Scientist: How can a nanobody grip a mostly helical surface where oily side chains lie among acidic ones, which resist being buried? That is the problem posed by this YbaB/EbfC family nucleoid-associated protein from Spiroplasma.

The target sequence is: MNNFQQMLNQARMVQQKHENFKKEVFEFSNQGDLIKITVSGAYKVTLDVNFKTLLEQLDHDYEMLNDLVQVAINEAITEVKKKESKIIGTV

The starting nanobody is: QVQLVESGGGLVQAEGSLRLSCLVSGDFSGFIALGWYRQAPGKQREFVARINRDGSTKYADSVRGRFTISKDNSKKTLYLQMGSLQPEDTAVYYCRLISRRMYWGQGTQVTVSS

Backbone model:
């Protein structure tokens, strides 16, 4: 196997790892289990937020609730981006 | 774990001033908001002031213009400067940190005599 064939095989491995990564689903939680988030490697997001309990704990501060959910989502996306960077950079 | 310890409460006459401190032990980084709440006898706990991660502040209408929230990152301390105190400001004041979890201090008593 020559150097050119080795480079092609490595590129195919990285592409396959990346395609597999896009199918993975990562779970995140915030405020205990009151904010549950999933993010896929394709960056599809789901939310399961206990709004009633959070509002009670926040003394009905709706702006704070919005900020909490926004921060939780952004942190989850950042973590998945870090995982993606490791896949791309391993070849 | 994060622990919050309030101090600086006490007895003060009306129109007086008081400065509350909240020492944060543990991880001070990554907070979403730091704030002060208060609970008067027989009343529900109410929001007083907060400082958000971006440095913006928010105040309850009842304290706007009289109270100032601030923090010192090097000392891991949250402050509440309370001026023009009135008897209705009498309450237990609680420090709160919001991060991946919500944390409360045990409170410090502020009593304003007329």

Colleague: Every structure and binding effect here is computed, not measured. Numbering is sequential along each chain, without an antibody scheme. The starting nanobody has no reliably placed complex.

Scientist: What do arginine 96 to serine and arginine 100 to lysine do in its CDR3 loop?

Colleague: Predicted binding is reduced. Neither version docks convincingly, so contacts cannot explain the difference.

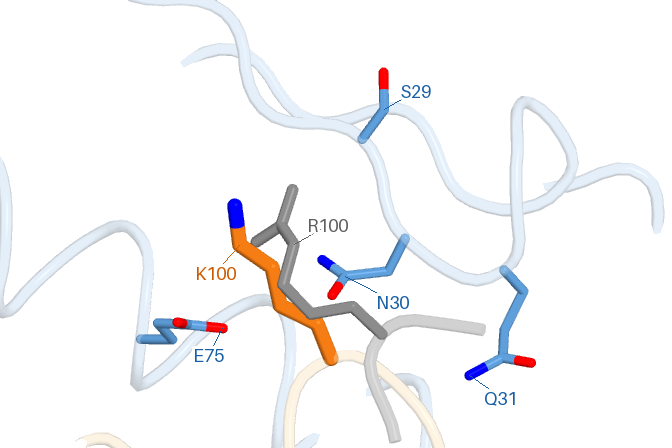
Arginine 100 to lysine near target Asn30, Gln31 and Glu75, with the old side chain gray, the new one orange and target residues blue. Here and below, any dashes link polar atoms that lie close in one sampled model; the text goes by what most predictions agree on, which may be fewer bonds.

Scientist: And isoleucine 32 to valine in CDR1, with asparagine 52 to serine in CDR2?

Colleague: Predicted binding is greatly improved. A defined complex appears, with Val32 against target Asp67, Leu68 and Val71, and Ser52 grazing Asp67. Smaller side chains may let the helix approach, though neither mutation can take sole credit. This becomes the parent sequence.

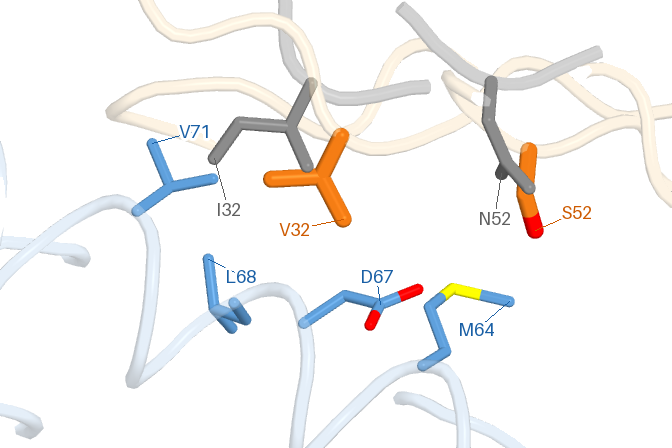
Isoleucine 32 to valine and asparagine 52 to serine, with target Met64, Asp67, Leu68 and Val71.

Scientist: What about arginine 96 to tyrosine with arginine 101 to asparagine?

Colleague: That pair sharply reduces predicted binding. Arg96 hydrogen-bonds to the target's Gln57 backbone and Arg101 brushes its Gln31 and Gly32, whereas the variant has no dependable placement.

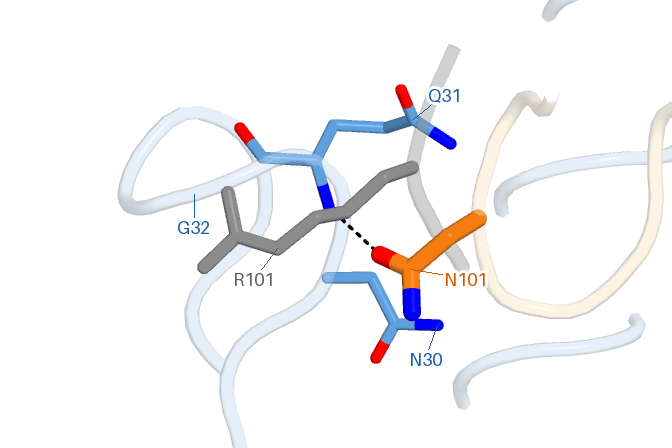
Arginine 101 to asparagine, with target Asn30, Gln31 and Gly32.

Scientist: Arginine 96 to threonine, alone?

Colleague: Predicted binding is greatly reduced. The complex becomes uncertain from this single mutation, presumably because threonine is too short to reach the target's Gln57 backbone and lacks the positive charge.

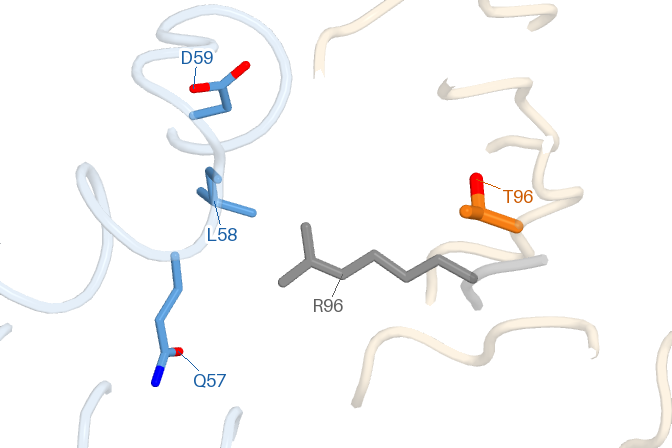
Arginine 96 to threonine, with target Gln57, Leu58 and Asp59.

Scientist: How about glycine 30 to tyrosine in CDR1 and lysine 58 to arginine in CDR2?

Colleague: They reduce predicted binding. Arg58 forms salt bridges with target Asp61 and Glu63, where lysine only skims Asp61. But Tyr30 keeps just glycine's faint contact with target Glu75, losing that with Val71. The loop may need glycine's flexibility.

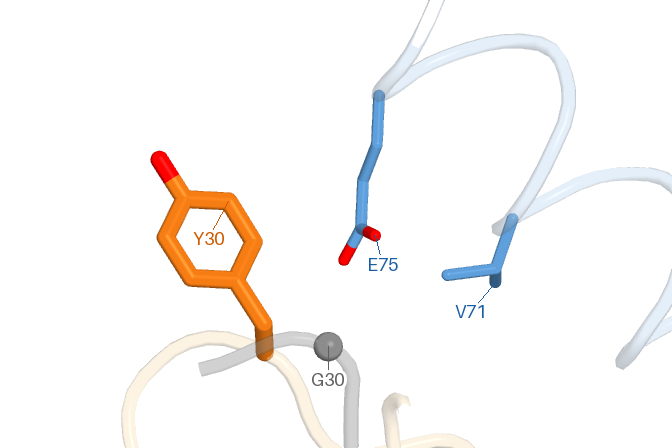
Glycine 30 to tyrosine, with target Val71 and Glu75.

Scientist: And phenylalanine 31 to tyrosine in CDR1?

Colleague: Predicted binding is reduced. Phenylalanine's light touch on target Val71 disappears, although the nanobody's Arg100 gains packing against target Asn30. The added hydroxyl may shift the loop.

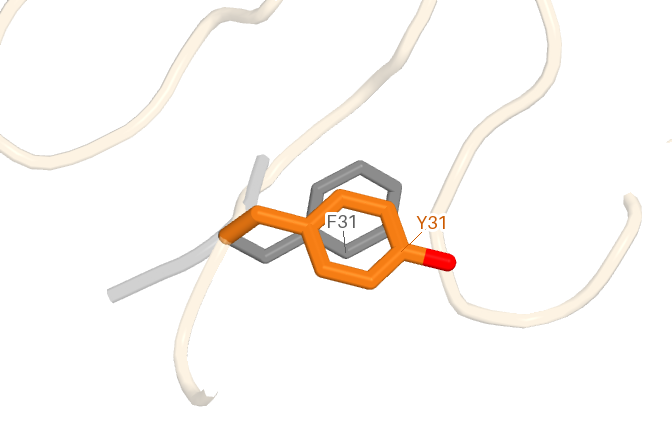
Phenylalanine 31 to tyrosine, with no target residue close enough to draw.

Scientist: Suppose we combine arginine 53 to threonine, arginine 96 to aspartate and serine 99 to arginine?

Colleague: Predicted binding is strongly reduced. No reliable complex retains Arg53's brush with target Val71, Arg96's bond to Gln57 or Ser99's backbone hydrogen bond to Gln31. Losing Arg96 could suffice, and aspartate may be repelled by this acidic surface.

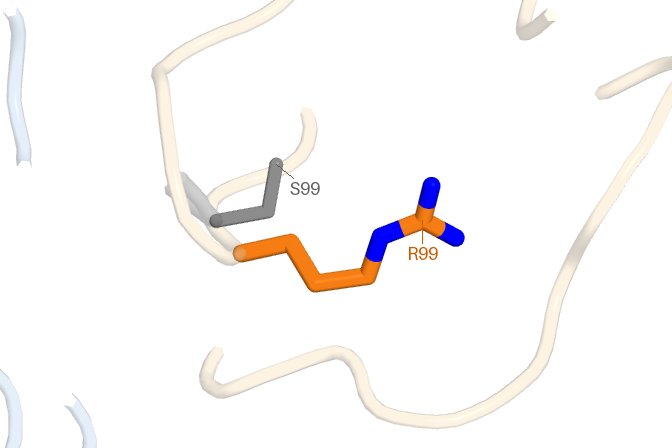
Serine 99 to arginine, with no target residue close enough to draw.

Scientist: What does isoleucine 98 to aspartate do in CDR3?

Colleague: It greatly reduces predicted binding. Ile98 rests against target Met64, while the aspartate variant finds no clear position. Burying a charge against that oily side chain is probably too costly.

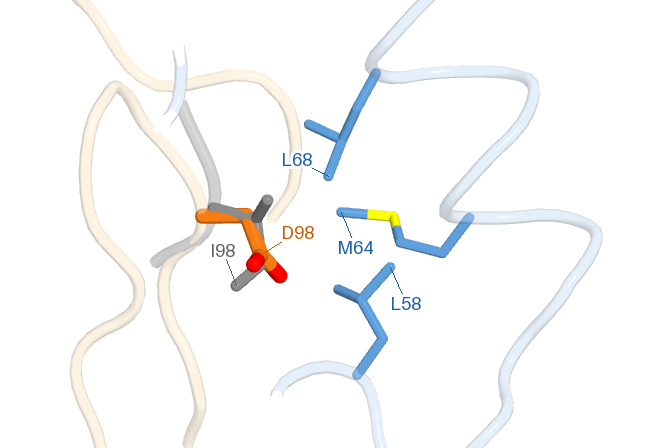
Isoleucine 98 to aspartate, with target Leu58, Met64 and Leu68.

Scientist: Take serine 29 to leucine, threonine 57 to isoleucine and arginine 101 to glycine, one in each binding loop.

Colleague: Predicted binding is improved, and all three enter the parent sequence. The contacts hardly explain it. Nanobody residue 29 still grazes target Glu75, residue 57 makes no lasting contact, and residue 101 still brushes target Gln31 but leaves Gly32.

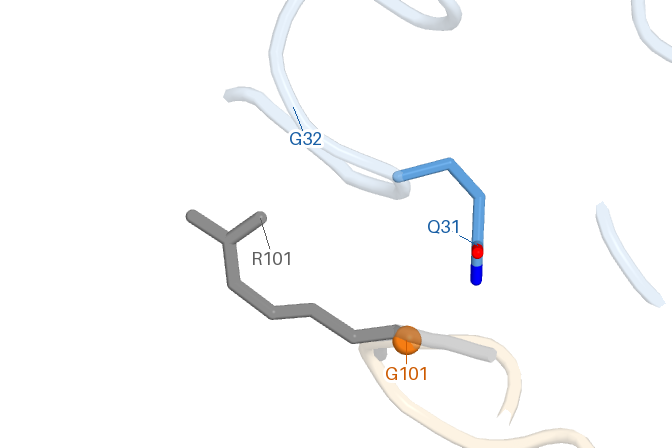
Arginine 101 to glycine, with target Gln31 and Gly32.

Scientist: Then serine 52 to asparagine with glycine 101 to glutamine?

Colleague: Here predicted binding is reduced. Asn52 loses serine's light contact with target Asp67, while Gln101 skims Gly32 as well as Gln31. The nanobody's Lys58 gains a salt bridge to target Glu63, yet either mutated position may prefer its smaller residue.

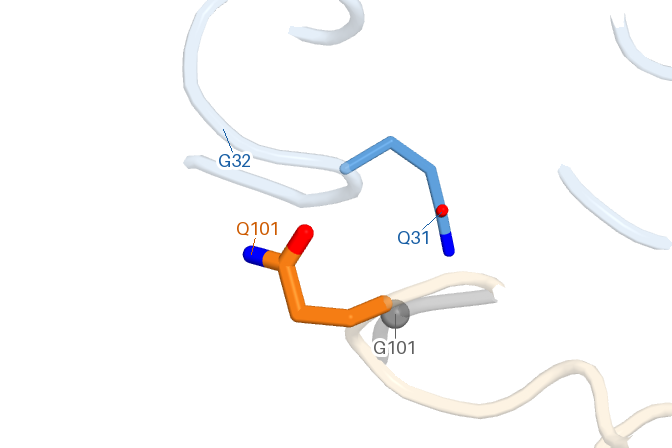
Glycine 101 to glutamine, with target Gln31 and Gly32.

Scientist: Arginine 50 to histidine in CDR2, with serine 99 to aspartate?

Colleague: Predicted binding is greatly reduced. Arg50 forms salt bridges with target Asp61 and Glu63 and lies against Met64, and Ser99's backbone bonds to target Gln31. The variant docks unreliably. Shorter, mostly neutral histidine probably cannot replace arginine, though the new acid could also contribute.

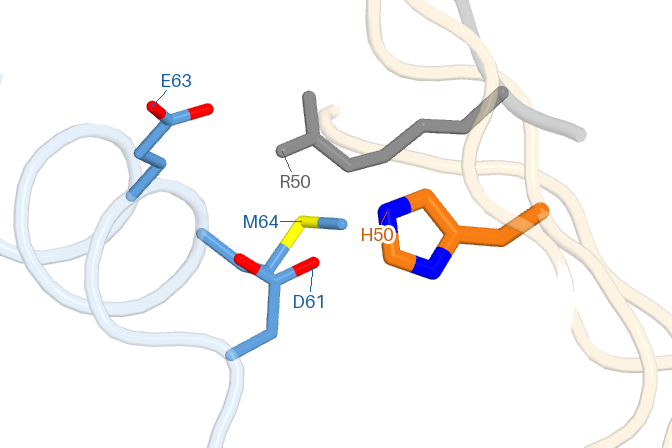
Arginine 50 to histidine, with target Asp61, Glu63 and Met64.

Scientist: What of leucine 29 to lysine, lysine 58 to arginine and arginine 96 to threonine?

Colleague: Together they sharply reduce predicted binding. The placement becomes uncertain, and with it the light contacts to target Glu75 and Asp61 and the bond to Gln57. Thr96 alone does this in the earlier parent sequence, so we learn little about the other mutations.

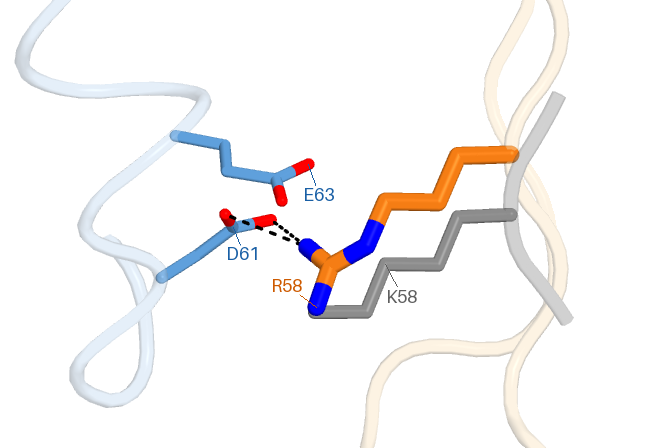
Lysine 58 to arginine, with target Asp61 and Glu63.

Scientist: And valine 32 to isoleucine with serine 99 to threonine?

Colleague: Predicted binding is greatly reduced. Each adds just one carbon, yet no trustworthy complex preserves Val32's packing on target Asp67, Leu68 and Val71 or Ser99's bond to Gln31. The starting nanobody also has Ile32, which suggests a tight fit there, but Thr99 may share the blame.

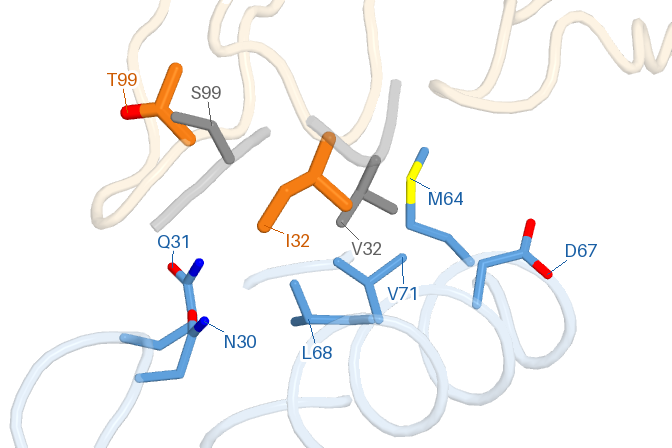
Valine 32 to isoleucine and serine 99 to threonine, with target Gln31, Asp67, Leu68 and Val71.

Scientist: How does arginine 100 to lysine fare with glycine 101 to glutamine?

Colleague: The pair reduces predicted binding. Lys100 keeps the backbone hydrogen bonds to target Gln31 but loses arginine's salt bridge to Glu75, and residue 101 still only grazes Gln31. The nanobody's Arg53 takes up Glu75, while its Gly30 loses a backbone bond to that acid. Arginine's longer reach may matter at 100, though Gln101 clouds the comparison.

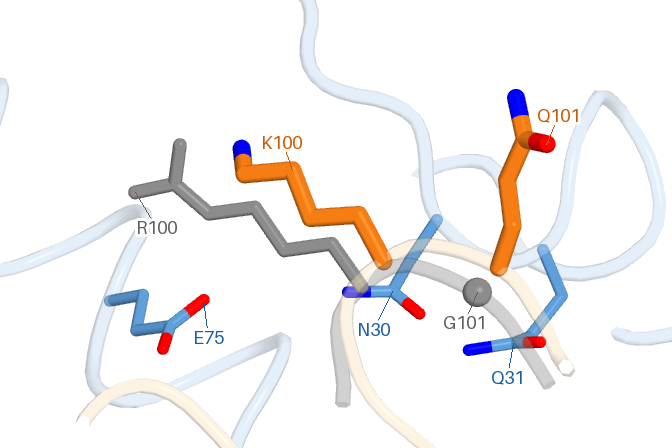
Arginine 100 to lysine and glycine 101 to glutamine, with target Asn30, Gln31 and Glu75.

Scientist: Arginine 53 to phenylalanine in CDR2?

Colleague: Predicted binding is improved, and the parent sequence takes this mutation. Arginine merely brushes target Val71, whereas the ring lies against both Val71 and Asp67. This stretch of helix seems to reward nonpolar cover more than another positive charge.

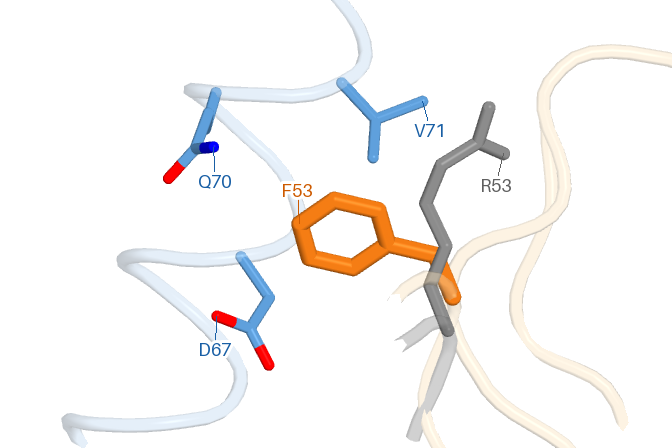
Arginine 53 to phenylalanine, with target Asp67, Gln70 and Val71.

Scientist: What about leucine 29 to tyrosine, valine 32 to alanine and arginine 96 to lysine?

Colleague: Predicted binding is reduced. Lys96 preserves the bond to target Gln57, but Ala32 loses valine's packing, and Tyr29 and Gly30 lose touch with target Glu75. The nanobody's Tyr37, Ser52 and Phe53 gain contacts with target Asp59, Asp67 and Leu68 respectively, apparently without compensating. Alanine may be too small.

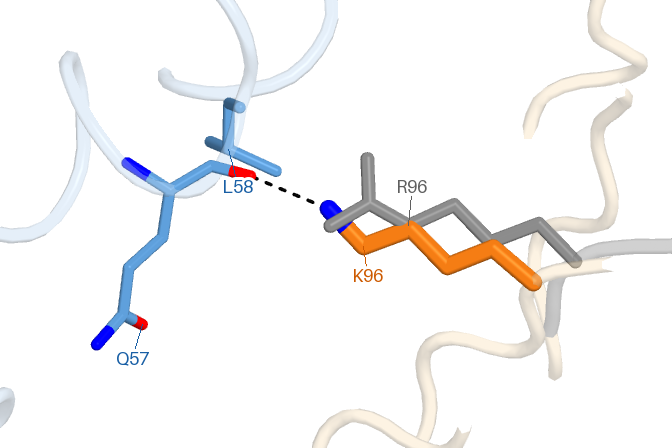
Arginine 96 to lysine, with target Gln57 and Leu58.

Scientist: And leucine 34 to isoleucine in CDR1?

Colleague: Predicted binding is essentially unchanged. Neither isomer makes sustained contact with the target, and the parent sequence keeps leucine.

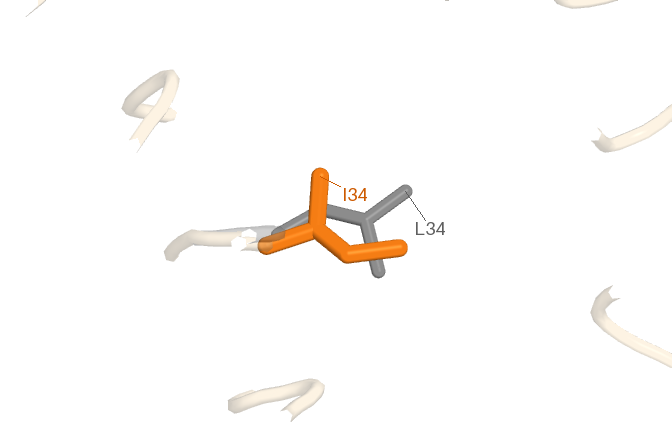
Leucine 34 to isoleucine, with no target residue close enough to draw.

Scientist: Which design comes out best overall?

Colleague: The one carrying Leu29, Val32, Ser52, Phe53, Ile57 and Gly101. Its predicted binding is greatly improved over the start, though the modelled interface is only moderately certain.

Its sequence is: QVQLVESGGGLVQAEGSLRLSCLVSGDFLGFVALGWYRQAPGKQREFVARISFDGSIKYADSVRGRFTISKDNSKKTLYLQMGSLQPEDTAVYYCRLISRGMYWGQGTQVTVSS

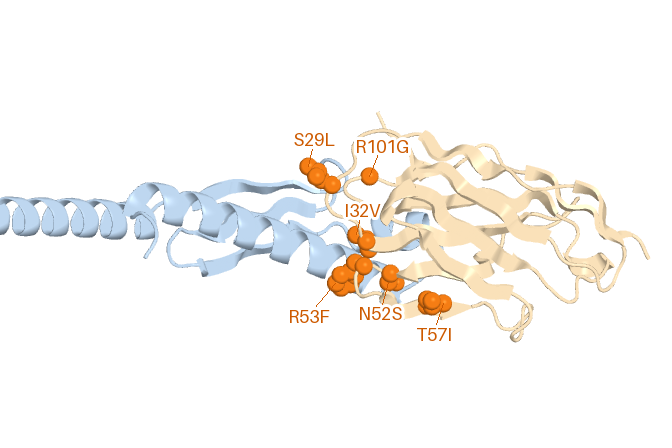
The whole final complex, with the target pale blue, the nanobody pale orange and side chains that differ from the start as orange spheres.

Scientist: So what does this target want from a binder?

Colleague: The predictions favor a fitted nonpolar center. The nanobody's Val32 and Phe53 cover the helix around target Asp67 and Val71, its Ala33 and Ile98 meet target Met64, and its Met102 lies against target Gln31, Gln57 and Leu58.

Around that center they favor long, positive side chains: Arg50 facing target Asp61 and Glu63, Lys58 facing Glu63, Arg100 facing Glu75, and Arg96 reaching the Gln57 backbone. The nanobody's own backbone binds target Gln31 through Ser99 and Arg100, and Glu75 through Gly30.

They argue against an acid at nanobody position 98, tyrosine at 31 and a short residue at 96. Less certainly, since these mutations come in groups, they discourage resizing Val32, replacing Arg50 or Arg100, and enlarging Gly30, Ser52, Ser99 or Gly101.